Changing a minibinder against dimethyladenosine transferase

The target is dimethyladenosine transferase from Actinomycetes.

Target sequence: MSYWVQSVERRITAPADRIYALIADPVRHKDFDGSGTLVEAVEVSSSVRPLGAGDWFSMTMDFHGKYTMTSTVVEAVPGERFAWQCKPHAHSSKWRFIFGGRIWRYELESDGDTTLVRETWDLREERLRMLVVVGRRQVRVAMRRTLDRIAALLEAE

Starting binder: VLPILIRLLERYAGKVAPEADEGPNGDETYRAAIDYVMQAMDVLENADRMSPAELERRLRDLEDQVNA

Computed backbone of the complex, before any changes:
């Protein structure tokens, strides 16, 4: 595993399509975010679900104050892969000169009854990856919590 | 001001990353790194409203923390 790429995995007792539908809808992200910093989606480029490659969305975050992150969907293979690249919003974020470029990626491998879900935090295109990587342990914990919360949502249904 | 702050942020990150990830004081170290970032952002946001002397003092303080 690359120093700049952190991943966690969990097998979830749910069909891959249901997991994908949850992940590919930014409005639902507040329901399973494990970081405690995501407030809500503000804008989404399309009302069609799931989102596809080239769609974008923005989120209000709260991490030592509120700010907005903007994300572009860079991978969208239904039931298999969904990823977005995020950066601070150019007009409203104090962070816009320091951060931006990291990719969040979900990979799904169905065995029919369950799905192996991998969440990846990819810093290879991050502007100040040397700074952002300092938090990688905390992010791994948050990612584990995210997968646990996704499982709780879908296994109870 | 931004190039100077970026270099300081990179140096600070390099100094603390091993402890933040693997050290026994990792959470405290991470919290200190967040505070350092917040200090740097405050300088960036307010640099055009500072005297040259105040700006120099703020940058020197940030550099001293890297070297501590």
């Amino acid at each position: 595993m690359s120093y700049w790429v952190q991943s966690v995995e969990r097998r979830i007792t749910a069909p891959a399509d249901r997991i994908y539908a949850l992940i590919a809808d930014p409005v639902r992200h507040k329901d399973f975010d494990g970081s405690g910093t995501l407030v809500e989606a503000v804008e989404v480029s399309s009302s069609v679900r799931p989102l596809g490659a080239g769609d974008w969305f923005s989120m209000t975050m709260d991490f030592h104050g509120k700010y907005t992150m903007t994300s572009t969907v860079v991978e969208a293979v239904p039931g298999e892969r969904f990823a977005w690249q995020c950066k601070p919003h150019a007009h409203s974020s104090k962070w816009r000169f320091i951060f931006g470029g990291r990719i969040w990626r979900y990979e799904l491998e169905s065995d029919g009854d369950t799905t192996l879900v991998r969440e990846t935090w990819d810093l290879r295109e991050e502007r100040l990856r040397m700074l952002v990587v300092v938090g990688r342990r905390q992010v791994r914990v948050a990612m584990r919590r995210t997968l646990d919360r996704i499982a709780a949502l879908l296994e109870a249904e | 001001v931004l190039p100077i702050l970026i270099r300081l942020l990179e140096r600070y990150a390099g100094k603390v990353a091993p402890e933040a990830d693997e050290g026994p004081n990792g959470d405290e170290t991470y919290r200190a790194a967040i505070d350092y970032v917040m200090q740097a952002m405050d300088v960036l946001e307010n640099a055009d409203r500072m005297s040259p002397a105040e700006l120099e003092r703020r940058l020197r303080d940030l550099e001293d923390q890297v070297n501590a």

All structures and effects here are computed, not measured: each outcome comes from comparing predicted interfaces.

Round 1 makes two changes to the binder's second helix, Thr29Val and Met41Leu. Predicted affinity improves greatly over the starting design, and both are carried forward. Position 29 has no steady target contact either way. Leu41 keeps methionine's contacts with the target's Lys94 and Ile98 but drops Trp95. The contacts do not explain the gain, and neither change can be credited alone.

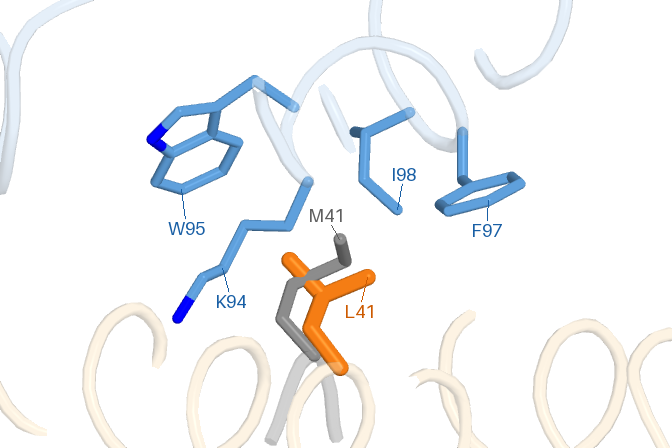
Met41Leu beside target Lys94, Trp95, Phe97 and Ile98, with the old side chain gray, the new one orange and target residues blue. Each close-up shows one of several predicted models, with close polar atoms joined by dashes; some don't hold up in repeat predictions, and the text doesn't count them.

Round 2 tries Val16Met in the first helix, which presumably makes the binder far inferior to the best design so far. Methionine rests against the target's Val134, which valine only grazed. However, binder Asp21 loses its salt bridge to target Arg140, and binder Asp27 its hydrogen bond to target Gln138. The longer side chain may shift the binder at the expense of these polar links.

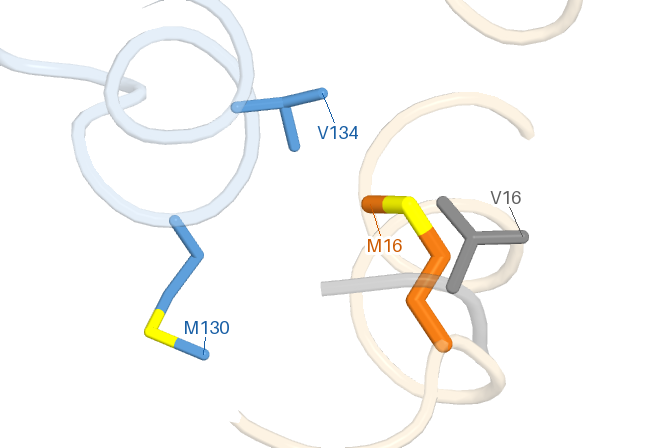
Val16Met near target Met130 and Val134, with the old binder laid onto the new pose.

Round 3 tests Ala20Tyr, also in the first helix, and the bottom line is much poorer predicted binding. Alanine lightly brushes the target's Val134, Arg137 and Gln138, whereas tyrosine leans on Val134 alone. An aromatic ring may be too bulky here.

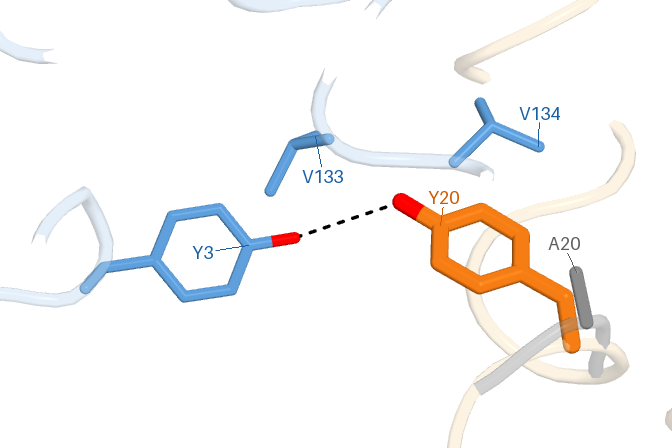
Ala20Tyr near target Tyr3, Val133 and Val134.

Round 4 introduces Val37Asp in the second helix. This variant is predicted to bind far more weakly than the best design so far. Valine sits against the target's Trp95 and Leu131, while with aspartate the binder cannot be placed reliably. Burying a charge among hydrophobic side chains, away from water, is a likely cause.

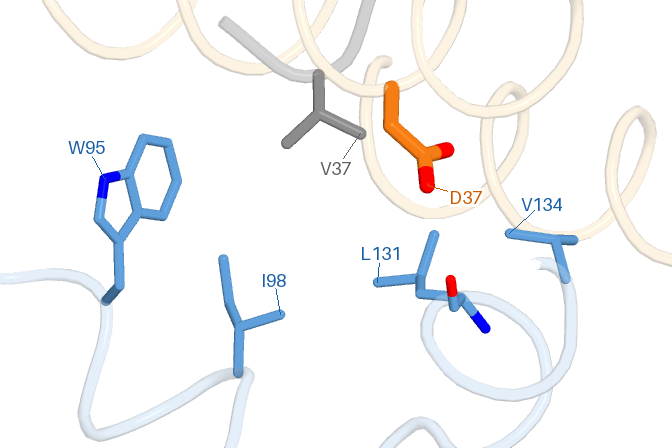
Val37Asp with target Trp95, Ile98, Leu131 and Val134.

Round 5 pairs Tyr30Pro with Leu44Ile in the second helix. Modelled affinity falls sharply. Ile44 meets the target's Phe97 as leucine did. Pro30 keeps tyrosine's contacts with target Val134 and Gln138 but loses Gly135. Proline removes a broad ring and can disrupt a helix, making it the likelier culprit, though the changes are not separated.

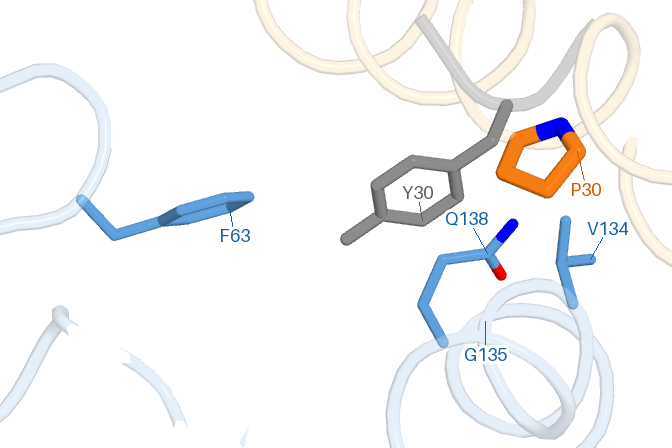
Tyr30Pro near target Phe63, Val134, Gly135 and Gln138.

Round 6 makes Leu9Val in the first helix, which is expected to leave the binder inferior to the best design so far. Both residues touch the target's Leu131. Valine is shorter and less suited to helices, so it may fill the space less well.

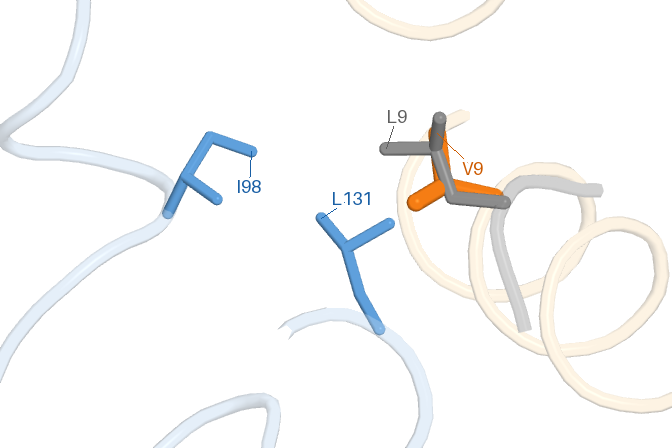
Leu9Val near target Ile98 and Leu131.

Round 7 combines Tyr36Phe in the second helix with Asn67Asp in the third. Predicted binding is essentially unaffected, and neither is kept. These positions make no lasting target contact before or after, which probably explains why a lost hydroxyl and an added charge matter so little.

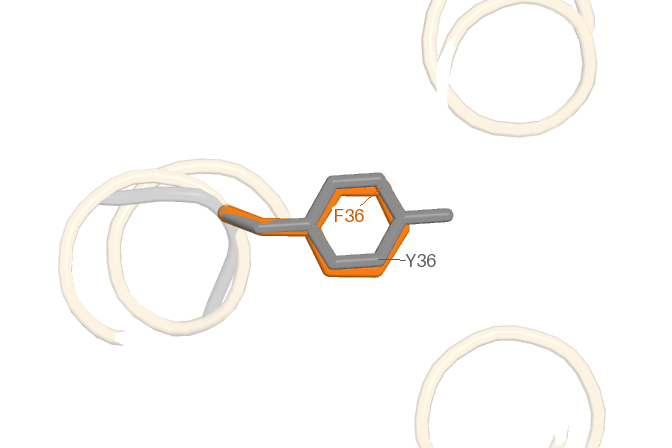
Tyr36Phe, with no target residue close enough to be drawn.

Round 8 brings Gly26Thr and Val37Leu to the second helix. The variant is a far weaker predicted binder than the best design so far. Glycine skims the target's Arg137 and Gln138, while threonine presses against Arg137. Leu37 adds target Phe99 to valine's partners, Trp95 and Leu131. Meanwhile, binder Leu9 loses Leu131 and binder Asp27 loses its hydrogen bond to Gln138. Either larger residue could be crowding out existing contacts.

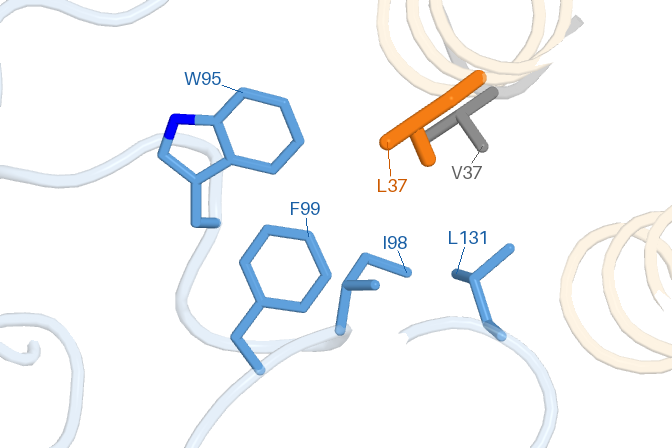
Val37Leu among target Trp95, Ile98, Phe99 and Leu131.

Round 9 changes the same helix with Leu41Ile and Glu45Val. Computed affinity is greatly diminished. Position 41 trades the target's Lys94 and Ile98 for Trp95, and position 45 gives up Lys94 for a faint touch on Trp95. Binder Leu44 also leaves target Phe97. Both new side chains branch close to the backbone and may fit poorly, and valine removes a negative charge near the lysine.

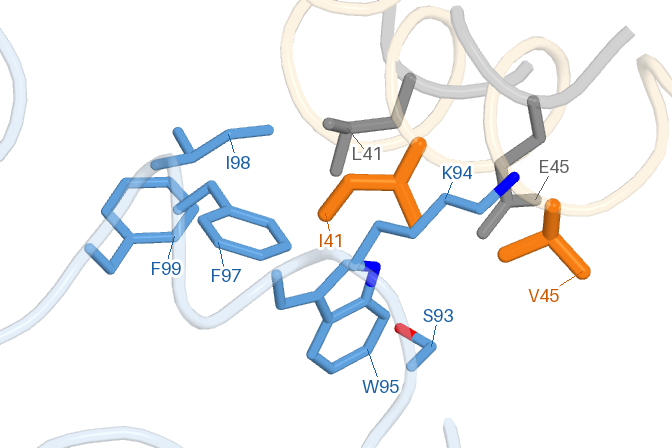
Leu41Ile and Glu45Val near target Lys94, Trp95, Phe97 and Ile98.

Round 10 places Gly14Glu and Pro18Asp in the first helix. Together they presumably make the binder superior to the best design so far, and both are carried forward. Neither old residue holds a target contact. Now Glu14 and neighboring Ala13 lie against the target's Met130, and Asp18 just reaches its Tyr3. Replacing glycine and proline may also steady the helix, but each change's share is unknown.

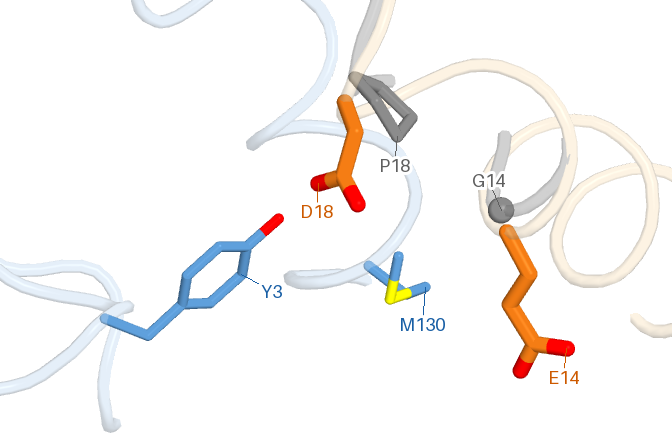
Gly14Glu and Pro18Asp with target Tyr3 and Met130.

Round 11 tries Ala20Ile, and predicted binding is much poorer. Isoleucine turns alanine's light touches into firmer contact with the target's Val134 and a backbone hydrogen bond to Arg137. Yet binder Ala13 and Glu14 lose target Met130, and binder Val16 loses Val134. The added bulk seems to pry the first helix away.

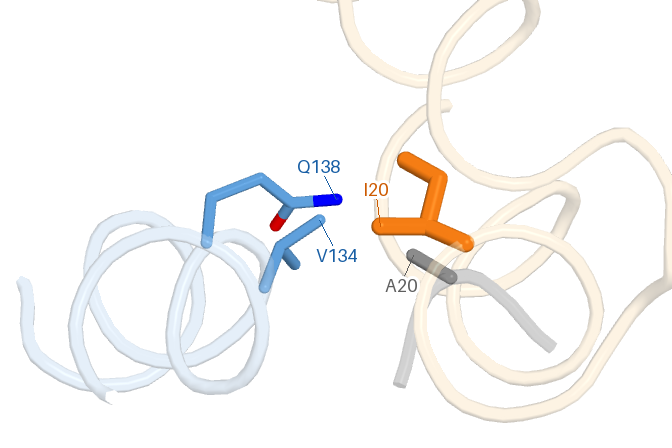
Ala20Ile beside target Val134 and Gln138.

Round 12 restores methionine with Leu41Met. The variant is predicted to bind about as well as the best design so far, so leucine stays. Methionine adds the target's Trp95 to Lys94 and Ile98, while binder Leu44 loses target Phe97. Either hydrophobic residue appears to serve. This hints that Thr29Val mattered in round 1, although the surrounding sequence now differs.

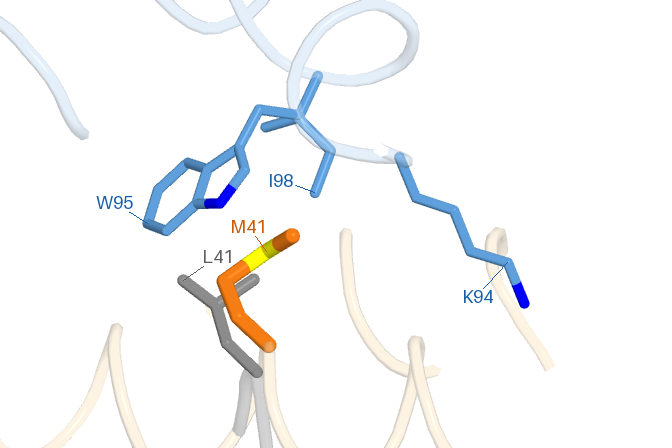
Leu41Met beside target Lys94, Trp95 and Ile98.

Round 13 tests Ala33Tyr in the second helix. Predicted affinity improves, and the change is carried forward. Alanine scarcely reaches the target's Val134, but tyrosine lies against both Val134 and Leu131 and hydrogen-bonds to the Leu131 backbone. It seems to fill available space while satisfying a polar group, outweighing the contacts that binder Ala13, Val16 and Val37 lose with those two residues.

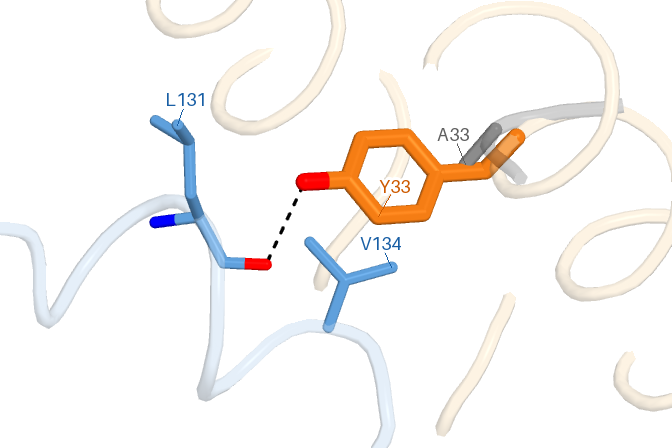
Ala33Tyr with target Leu131 and Val134.

Round 14 makes Ala20Gln, which is expected to leave the binder far inferior to the best design so far. Where alanine made only glancing contact, glutamine hydrogen-bonds with the target's Val134, Arg137 and Gln138. But binder Asp21 and Gly23 lose their backbone hydrogen bonds to Arg137. Aromatic, aliphatic and polar replacements have all fared badly here, suggesting that size is the problem.

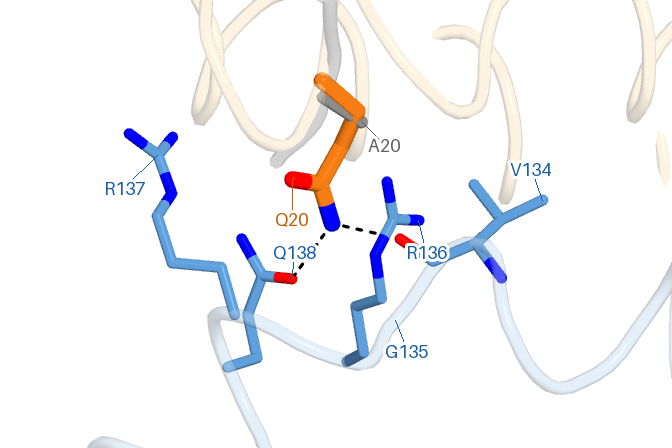
Ala20Gln beside the target stretch from Val134 to Gln138.

Round 15 introduces Leu9Gln, and the result is poorer predicted binding. Glutamine still touches the target's Leu131, but binder Tyr33 no longer nestles against that residue, and binder Leu41 loses target Ile98. Taken with the valine result, this suggests that position 9 needs both leucine's reach and its nonpolar character.

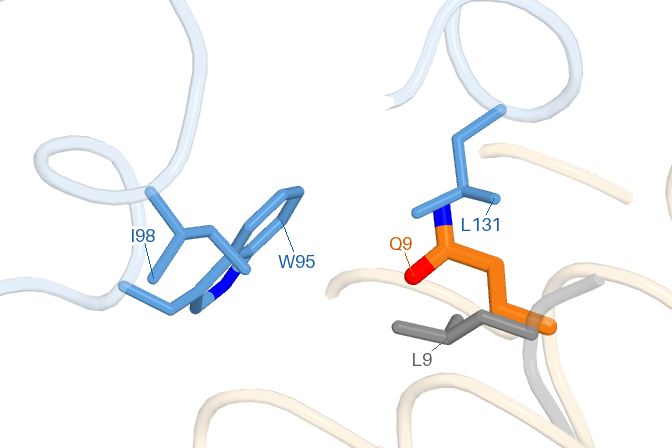
Leu9Gln near target Trp95, Ile98 and Leu131.

Round 16 swaps a charge with Glu14Arg. The variant is a roughly equivalent predicted binder, so glutamate stays. Both side chains rest on the target's Met130, and a new salt bridge between binder Glu45 and target Lys94 brings no clear net gain. The contact at position 14 probably depends on the side chain's carbon stem more than its charge.

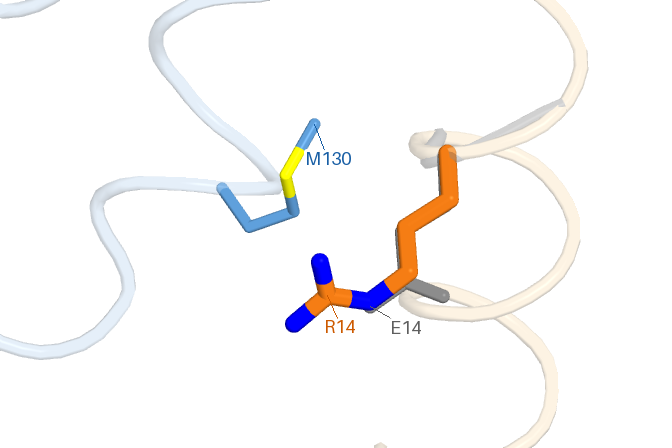
Glu14Arg beside target Met130.

The best design overall is the one from round 13. It carries Gly14Glu, Pro18Asp, Thr29Val, Ala33Tyr and Met41Leu, has a confidently modelled interface, and is predicted to bind far better than the starting design.

Final binder: VLPILIRLLERYAEKVADEADEGPNGDEVYRAYIDYVMQALDVLENADRMSPAELERRLRDLEDQVNA

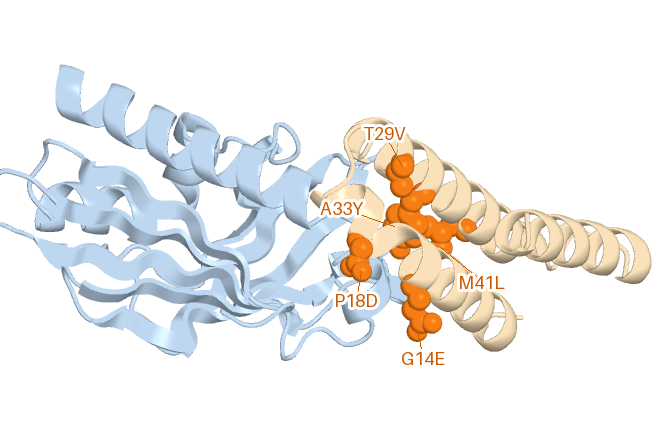
The whole final complex, with the target pale blue, the binder pale orange and side chains that differ from the start as orange spheres.

For this target, the predictions favor a closely fitted hydrophobic face. Binder Leu9 and Tyr33 cover the target's Leu131, with the tyrosine also bonding to its backbone, and binder Tyr30 lies over target Val134, Gly135 and Gln138. Binder Val37, Met38 and either leucine or methionine at 41 meet target Trp95. Binder Ile34 meets target Phe63 and His64, while binder Leu2 and Leu44 meet target Phe97. At position 14, a long side chain of either charge can reach target Met130.

Beside that face, the favored design offers acidic residues to the target's arginines: Asp18 to Arg136, Asp21 to Arg136 and Arg140, and Asp27 to Arg137. The predictions argue against enlarging the binder's Ala20, putting methionine at 16, shortening Leu9 or making it polar, and burying a charge at 37. Proline at 30 with isoleucine at 44, threonine at 26 with leucine at 37, and isoleucine at 41 with valine at 45 are disfavored as pairs. A new contact is best judged together with the contacts it displaces.